A largely helical site on a LuxR family regulatory protein from Fodinibius posed a problem of mixed chemistry. Nonpolar side chains lay among acids and bases, so an antibody Fv had to cover the former without stranding the latter away from water. Nothing was assayed: all structures and binding effects were model predictions.

Target, possibly a single domain: MDREQKSSNQPSEKYTQALLKLSSREGEVLKLIIEDKTTSEIANDLHLSVRTIENHRYRICKKLNLRGRGALKRWIENVKSSTS

Starting Fv: VH: DVQLQESGPSLVKPSQTLSLTCSVTGDIDDLFRWSWIRKFPGNRLEYMGFVHDNGGTGYNPSLKSRISITRDTSKNQYYLDLNSVTTEDTATYYCANSNGDYWGQGTLVTVSA VL: DIVLTQSPATLSVTPGNSVSLSCRASQSVLFFLHWYQQKSHESPRLLIKYASVLESGIPSRFSGSGSGTDFTLSINSVETEDFGMYFCQQDYSRPFTFGGGTKLEIK

The predicted pose of the binder on its target:
């Protein structure tokens, strides 16, 4: 009897796989970006400098191998879609 | 292996301040945000708020004027103060890391004259 | 505030049968919906995070599905240790909120 093949493309799986590659701080920043917070808003929420948040955004992109203009935005958009 | 334990009084009189301590032991290097949650009689859970190790907080607006969550990272202790309590604040109080992986055992606090 | 409505309030089941528990959010929480179990005299235990991701150490008979506003926790072949309260929780939007719970009890 064949079993259904498990999919790894669901948004929650994509998100949790990303978290495995990120530090806890980077994961918190990523969550706030998904909530559509700006860099300044994230800095206020976490009581960190804007420069620190910009560095976290850079590290997120490096660790997720997101290259090119708009890659992080597209990744975020894919995660926010309500597809199954 | 992380352990959290709540401590404080089990009985508080109305209008007083409820003060609880969460003591954390174990390997917490990757844990930096700590939450307080309470469970009322009748099994209703309420997220009260959190504190980051850097001091940032977020409180449930329903408690905003009465709640304070603080920390002493040198002792790995996290504190809940809830002012001006009433009998409606009778609940079991839990501390947890904010991701929900580790919870204390909970402490029942009764507010009664 | 985002209201999470769990149904049914109580679910009676004979061990060995399968069940599904529902959680409905008043507005979208994307996949930021988590499931906890709480047995008598115990602290809550995280079962499922992000709607469908099984927490480490949780038996594979537990699974979660859904996104947006409608979520389901499924328990395949309920065992006696599974009886207790089940809560959903969202952390998409502050204040973070819990559902009212489903009591799973022996039939």
């Amino acid at each position: 009897m064949d079993r259904e093949q498990k999919s790894s493309n669901q948004p929650s799986e994509k998100y949790t796989q990303a978290l495995l590659k990120l530090s806890s701080r980077e994961g918190e920043v990523l969550k706030l970006i998904i909530e559509d917070k700006t860099t300044s808003e994230i800095a206020n929420d976490l009581h960190l400098s804007v420069r620190t948040i910009e560095n976290h955004r850079y590290r997120i992109c490096k660790k997720l191998n997101l290259r090119g203009r708009g890659a992080l935005k597209r990744w975020i958009e894919n995660v926010k879609s309500s597809t199954s | 292996d992380v352990q959290l334990q709540e401590s404080g009084p089990s009985l508080v009189k109305p209008s007083q301040t409820l003060s609880l301590t969460c003591s954390v032991t174990g390997d917490i290097d990757d844990l930096f945000r700590w939450s307080w949650i309470r469970k009322f009689p009748g099994n209703r859970l309420e997220y009260m708020g959190f504190v980051h190790d850097n001091g940032g907080t977020g409180y449930n607006p329903s408690l905003k004027s009465r709640i304070s969550i603080t920390r002493d990272t040198s002792k790995n202790q996290y504190y809940l103060d809830l002012n001006s309590v009433t009998t409606e604040d009778t609940a079991t109080y839990y501390c947890a890391n904010s991701n929900g992986d580790y919870w204390g055992q909970g402490t029942l606090v009764t507010v009664s004259a | 505030d985002i209201v999470l409505t769990q149904s049914p309030a109580t679910l009676s089941v004979t061990p060995g049968n399968s069940v599904s528990l529902s959680c409905r959010a008043s507005q979208s929480v994307l996949f930021f919906l988590h499931w906890y179990q709480q047995k008598s005299h115990e602290s809550p235990r995280l079962l499922i995070k992000y709607a469908s991701v099984l927490e480490s150490g949780i038996p594979s008979r537990f699974s979660g599905s859904g996104s947006g506003t409608d979520f389901t926790l499924s328990i395949n072949s309920v065992e006696t240790e599974d009886f207790g309260m089940y809560f959903c929780q969202q952390d998409y939007s502050r204040p973070f909120t819990f559902g009212g719970g489903t009591k799973l009890e022996i039939k």

H: and L: mark the binder's heavy and light chains, each numbered sequentially, and unprefixed residues belong to the target. Each step was compared with the baseline, the best design up to then.

## Step 1: H:Asp30

H:D30N was expected to leave the complex about as strong as before. In CDR-H1, the aspartate had made a backbone hydrogen bond to Ser24, whereas the neutral amide found no steady partner. That bond appeared dispensable, though new light-chain contacts with Thr83 and Glu35 may have compensated. The baseline stood.

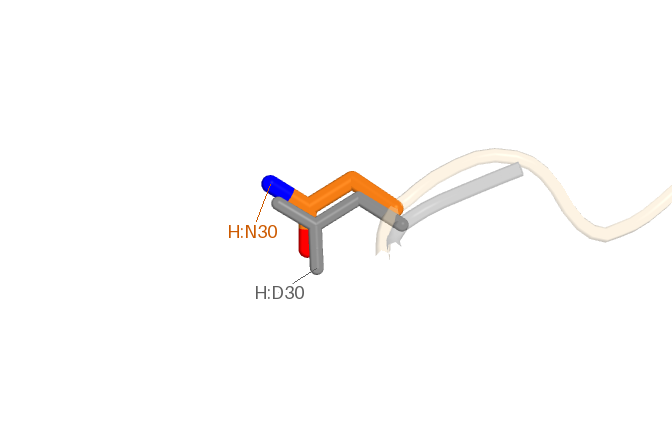
H:D30N, with the old side chain gray and the new orange; target residues, blue in other close-ups, are too distant to appear. Each close-up shows one of several predicted models, with close polar atoms joined by dashes; some don't hold up in repeat predictions, and the text doesn't count them.

## Step 2: L:Phe32

With L:F32V, the modelled complex became far less stable. This CDR-L1 ring had rested against Tyr15, Lys31 and Ile34, and the variant could not be placed reliably on the target. Valine was probably too short to span those residues, and was discarded.

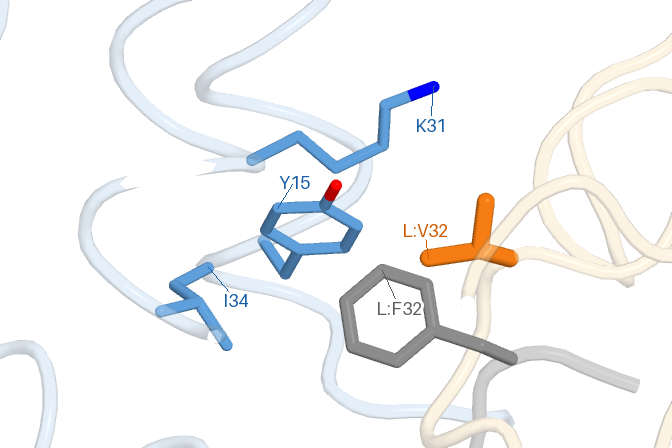
L:F32V with Tyr15, Lys31 and Ile34.

## Step 3: L:Phe31

The prediction for L:F31V was a large loss of affinity. The phenylalanine had bridged Pro11, Ser12, Tyr15 and Val79, which lie far apart in sequence. No dependable binding geometry emerged with valine, suggesting that nonpolar character alone was insufficient. Phenylalanine stayed.

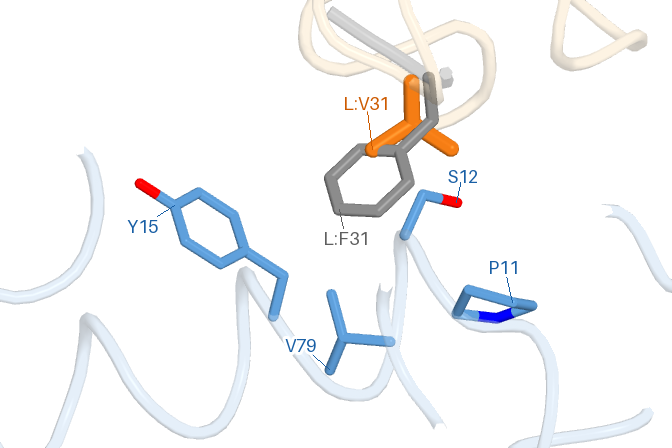
L:F31V laid onto the earlier pose, with Pro11, Ser12, Tyr15 and Val79.

## Step 4: L:Phe31

The L:F31Y variant was computed to bind far less tightly than the baseline. It too lacked a reliable pose, and was dropped. Tyrosine keeps the ring but adds a hydroxyl needing room and a polar partner, so the two replacements together implied a snug, nonpolar seat.

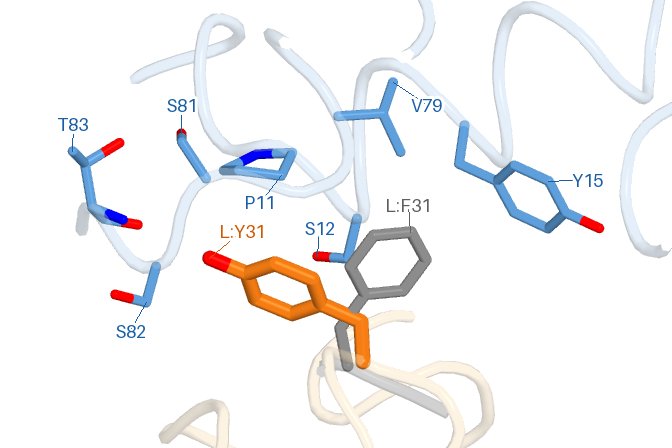
L:F31Y laid onto the earlier pose, with target residues including Tyr15, Val79 and Thr83.

## Step 5: H:Phe32

H:F32G behaved in the model as an improved binder and became the baseline. The CDR-H1 ring had lain against Ser24 and Arg25, while glycine only grazed Ser24. However, H:Asp30 now packed against Ser24, and L:Leu30 and framework L:Ser67 reached Thr83. Removing bulk may have let both chains settle more comfortably.

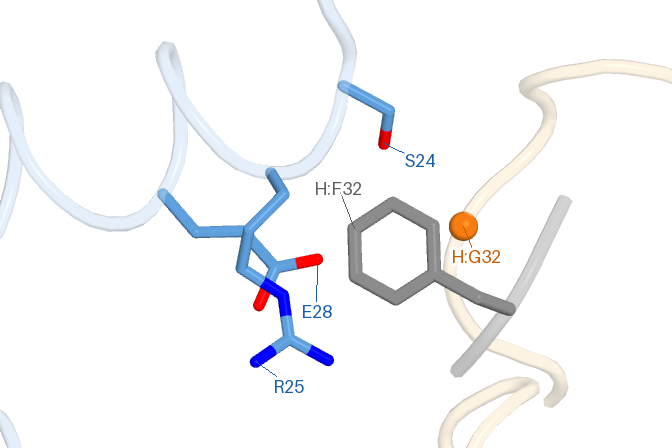
H:F32G with Ser24, Arg25 and Glu28.

## Step 6: L:Phe32

L:F32W was expected to weaken the complex and was not kept. The indole met the same Tyr15, Lys31 and Ile34 as the phenyl ring, but L:Ser67 lost Thr83. In this setting, the added bulk may have nudged the light chain without gaining a partner.

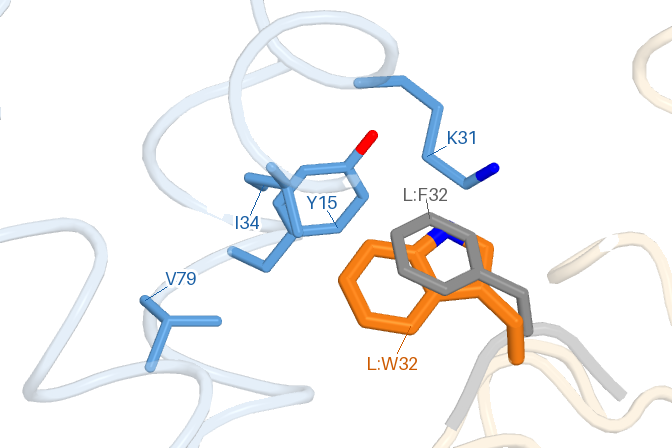
L:F32W with Tyr15, Lys31, Ile34 and Val79.

## Step 7: L:Arg94

L:R94Y made the predicted complex much less stable, so arginine remained. This CDR-L3 residue had only brushed Asp45, and tyrosine made no lasting contact. So little contact did not explain the loss, although positive charge near the target's acids may have mattered.

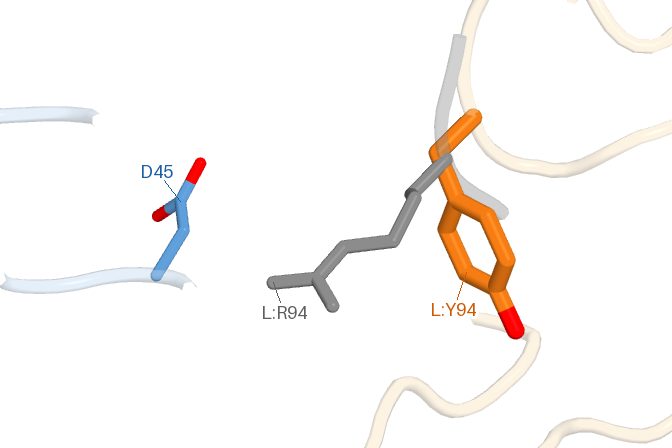
L:R94Y with Asp45.

## Step 8: L:Tyr92

The forecast for L:Y92L was a gain in affinity, and it was carried forward. The CDR-L3 tyrosine had packed against Glu35 and made a backbone hydrogen bond to Lys31. Leucine instead lay against Lys31 and Ile34, while L:Leu30 gained Ile34 and Val79. Fuller nonpolar packing plausibly outweighed the costs: H:Asp30 left Ser24, L:Phe31 left Pro11, and H:Arg33 approached the like-charged Lys31.

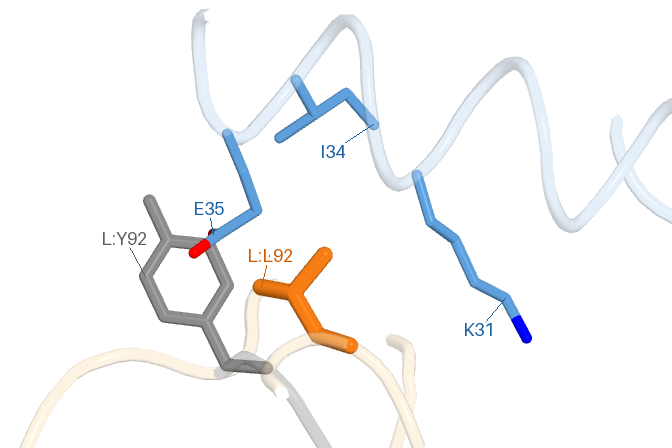
L:Y92L with Lys31, Ile34 and Glu35.

## Step 9: L:Tyr50

The L:Y50S variant was predicted to bind far more weakly and was set aside. In CDR-L2, the ring had covered Thr16, Leu19 and Leu20, whereas serine merely skimmed Ser12, Tyr15 and Thr16. L:Leu30 also lost Ile34, Val79 and Lys80. A new hydrogen bond from L:Ser52 to Ser12 was apparently poor compensation for uncovering the leucines.

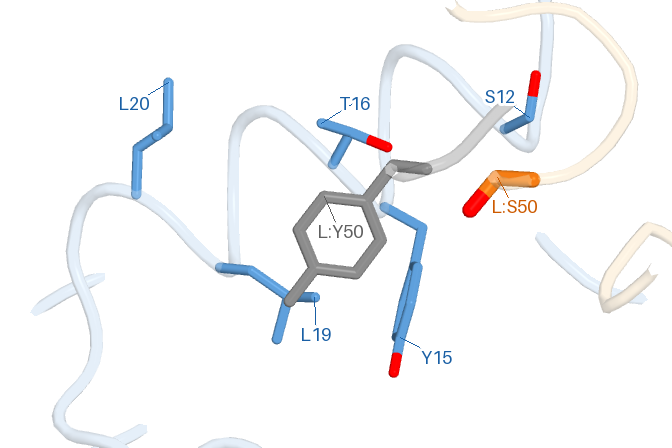
L:Y50S with Ser12, Tyr15, Thr16, Leu19 and Leu20.

## Step 10: L:Asp91

L:D91S emerged as a severely compromised binder in the model, leaving the baseline unchanged. The CDR-L3 aspartate had held Lys31 through a salt bridge and a backbone hydrogen bond. With uncharged serine, the Fv shifted, leaving that residue faintly touching Thr83, and H:His52 and L:Arg94 lost their bonds to Glu28. The charge pair probably helped fix the binder's orientation.

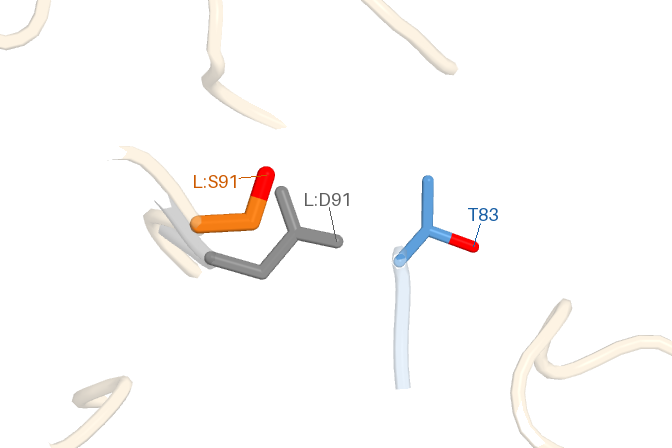
L:D91S with Thr83, the old binder laid onto the new pose.

## Step 11: H:His52

H:H52N was expected to leave binding essentially unchanged and was not adopted. In CDR-H2, asparagine preserved the histidine's hydrogen bond to Glu28 but not its packing against Arg25 and Glu28. The salt bridge from L:Arg94 to Glu28 also lapsed. Neither loss seemed costly here.

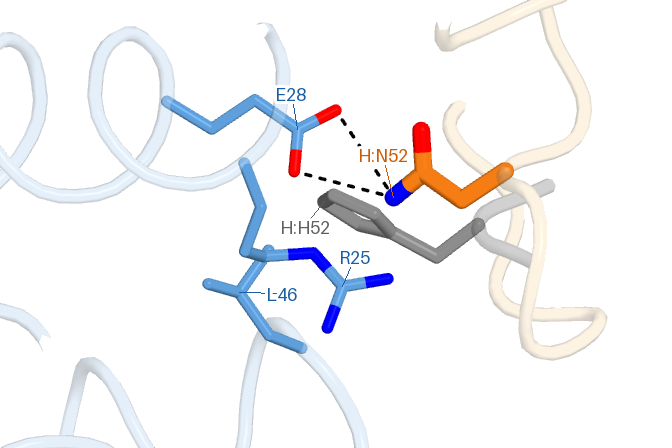
H:H52N with Arg25, Glu28 and Leu46.

## Step 12: L:Leu30

With L:L30I, the computed complex was less stable, and leucine stayed. It had reached from CDR-L1 to Ile34, Val79 and Lys80, but its isomer packed only against Thr83. L:Val53 also lost Leu20, although L:Ser93 gained a hydrogen bond to Glu35. Branching nearer the backbone probably gave the wrong shape for this patch.

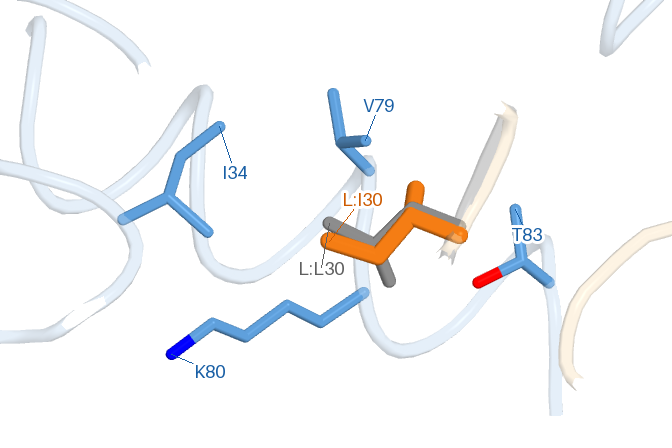
L:L30I with Ile34, Val79, Lys80 and Thr83.

## Step 13: L:Leu30, L:Phe32 and L:Ser52

For L:L30P, L:F32Y and L:S52D together, the prediction was a steep fall in affinity. No trustworthy pose emerged, and all were discarded. The leucine and phenylalanine had both packed around Ile34, while the CDR-L2 serine had scarcely met Thr16. Proline's rigidity, a buried hydroxyl or the new charge could each have been responsible.

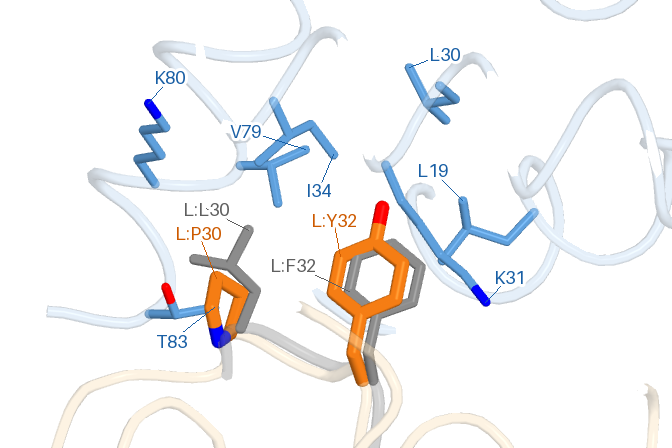
L:F32Y and L:L30P laid onto the earlier pose, with target residues including Leu19, Ile34 and Val79.

## Step 14: L:Phe32

On the current baseline, L:F32W was predicted to bind about as tightly as its parent. The indole kept the phenylalanine's contacts, now Leu19, Lys31 and Ile34, and added the target's Leu30, while L:Arg94 lost its bridge to Glu28. Compared with step 6, this suggested that tolerance of bulk depended on the surrounding packing. Phenylalanine was retained.

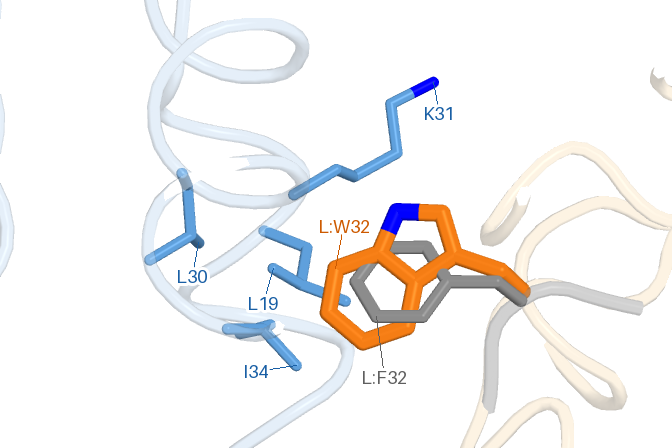
L:F32W with the target's Leu19, Leu30, Lys31 and Ile34.

## Step 15: H:Thr57

H:T57K was modelled as equivalent to the baseline and was not kept. The CDR-H2 threonine had lightly touched Asp45, Leu46 and His47. Lysine packed against His47 and made a backbone-to-backbone hydrogen bond with Leu46, and L:Ser93 bonded to Glu35. These gains may have been offset as H:His52 and L:Arg94 released Glu28.

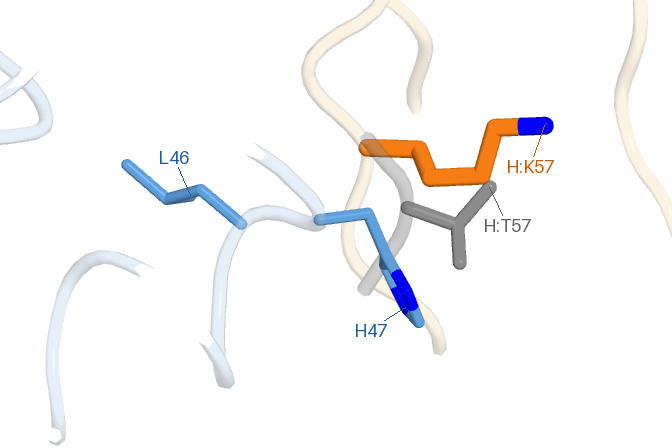
H:T57K with Leu46 and His47.

## Step 16: H:Arg33, H:His52 and L:Ser52

H:R33I, H:H52F and L:S52L together were expected to strengthen the complex and were adopted. In CDR-H1, isoleucine packed against Ser24 and Arg25, giving up the arginine's salt bridge to Glu28 but also its closeness to the like-charged Lys31. Phenylalanine lost the histidine's hydrogen bond to Glu28, yet extended its packing from Arg25 and Glu28 to Leu46 and Leu48. Leucine covered Ser12 and Thr16, where serine had hardly made contact.

Hydrogen bonds also appeared from H:Asn99 to Ser24 and from L:Ser93 to Glu35. Broader packing and less repulsion probably helped, but no single replacement could be credited.

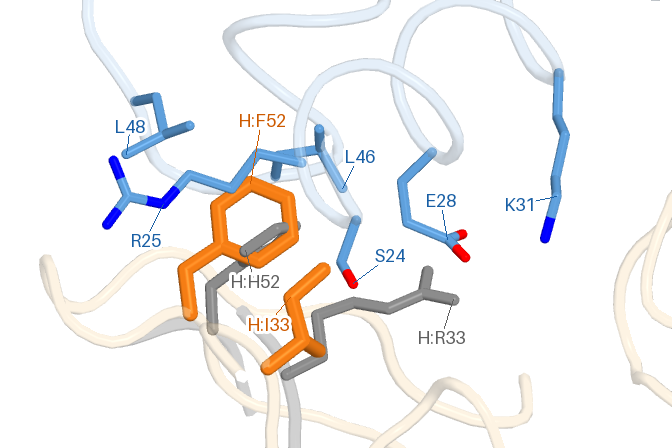
H:H52F and H:R33I with Ser24, Arg25, Glu28, Lys31, Leu46 and Leu48.

## What the site asked of a binder

The best design combined H:F32G, L:Y92L, H:R33I, H:H52F and L:S52L. It was predicted to bind far better than the starting Fv, with a confidently modelled interface.

Final Fv: VH: DVQLQESGPSLVKPSQTLSLTCSVTGDIDDLGIWSWIRKFPGNRLEYMGFVFDNGGTGYNPSLKSRISITRDTSKNQYYLDLNSVTTEDTATYYCANSNGDYWGQGTLVTVSA VL: DIVLTQSPATLSVTPGNSVSLSCRASQSVLFFLHWYQQKSHESPRLLIKYALVLESGIPSRFSGSGSGTDFTLSINSVETEDFGMYFCQQDLSRPFTFGGGTKLEIK

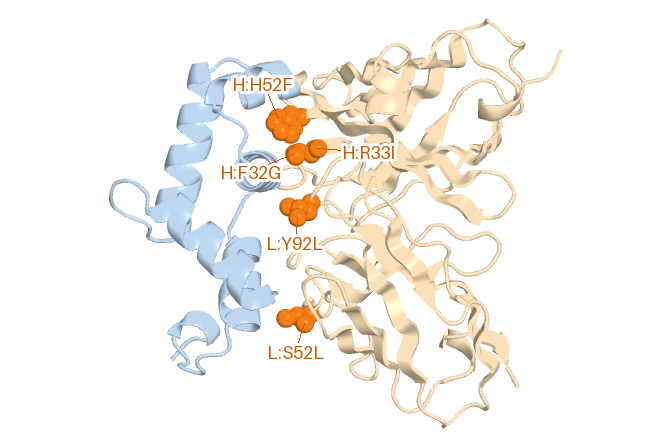
The final complex, target pale blue and binder pale orange, with side chains that differ from the start as orange spheres.

The predictions favored a closely fitted light-chain core: phenylalanine at L:31 against Tyr15 and Val79, aromatic rings at L:32 and L:50 around Leu19, and leucines at L:30 and L:92 beside Ile34. Among charged residues, they favored aspartate at L:91, paired with Lys31, and arginine at L:94, which finally bridged to Asp45. The heavy chain did best with glycine at H:32 and nonpolar side chains at H:33 and H:52, the latter two tested only as a group with leucine at L:52.

The models argued against shrinking the light-chain rings, adding a hydroxyl at L:31, branching near the backbone at L:30, or removing the charges at L:91 and L:94. Tryptophan at L:32 was at best neutral, and the polar exchanges at H:30, H:52 and H:57 offered no predicted advantage.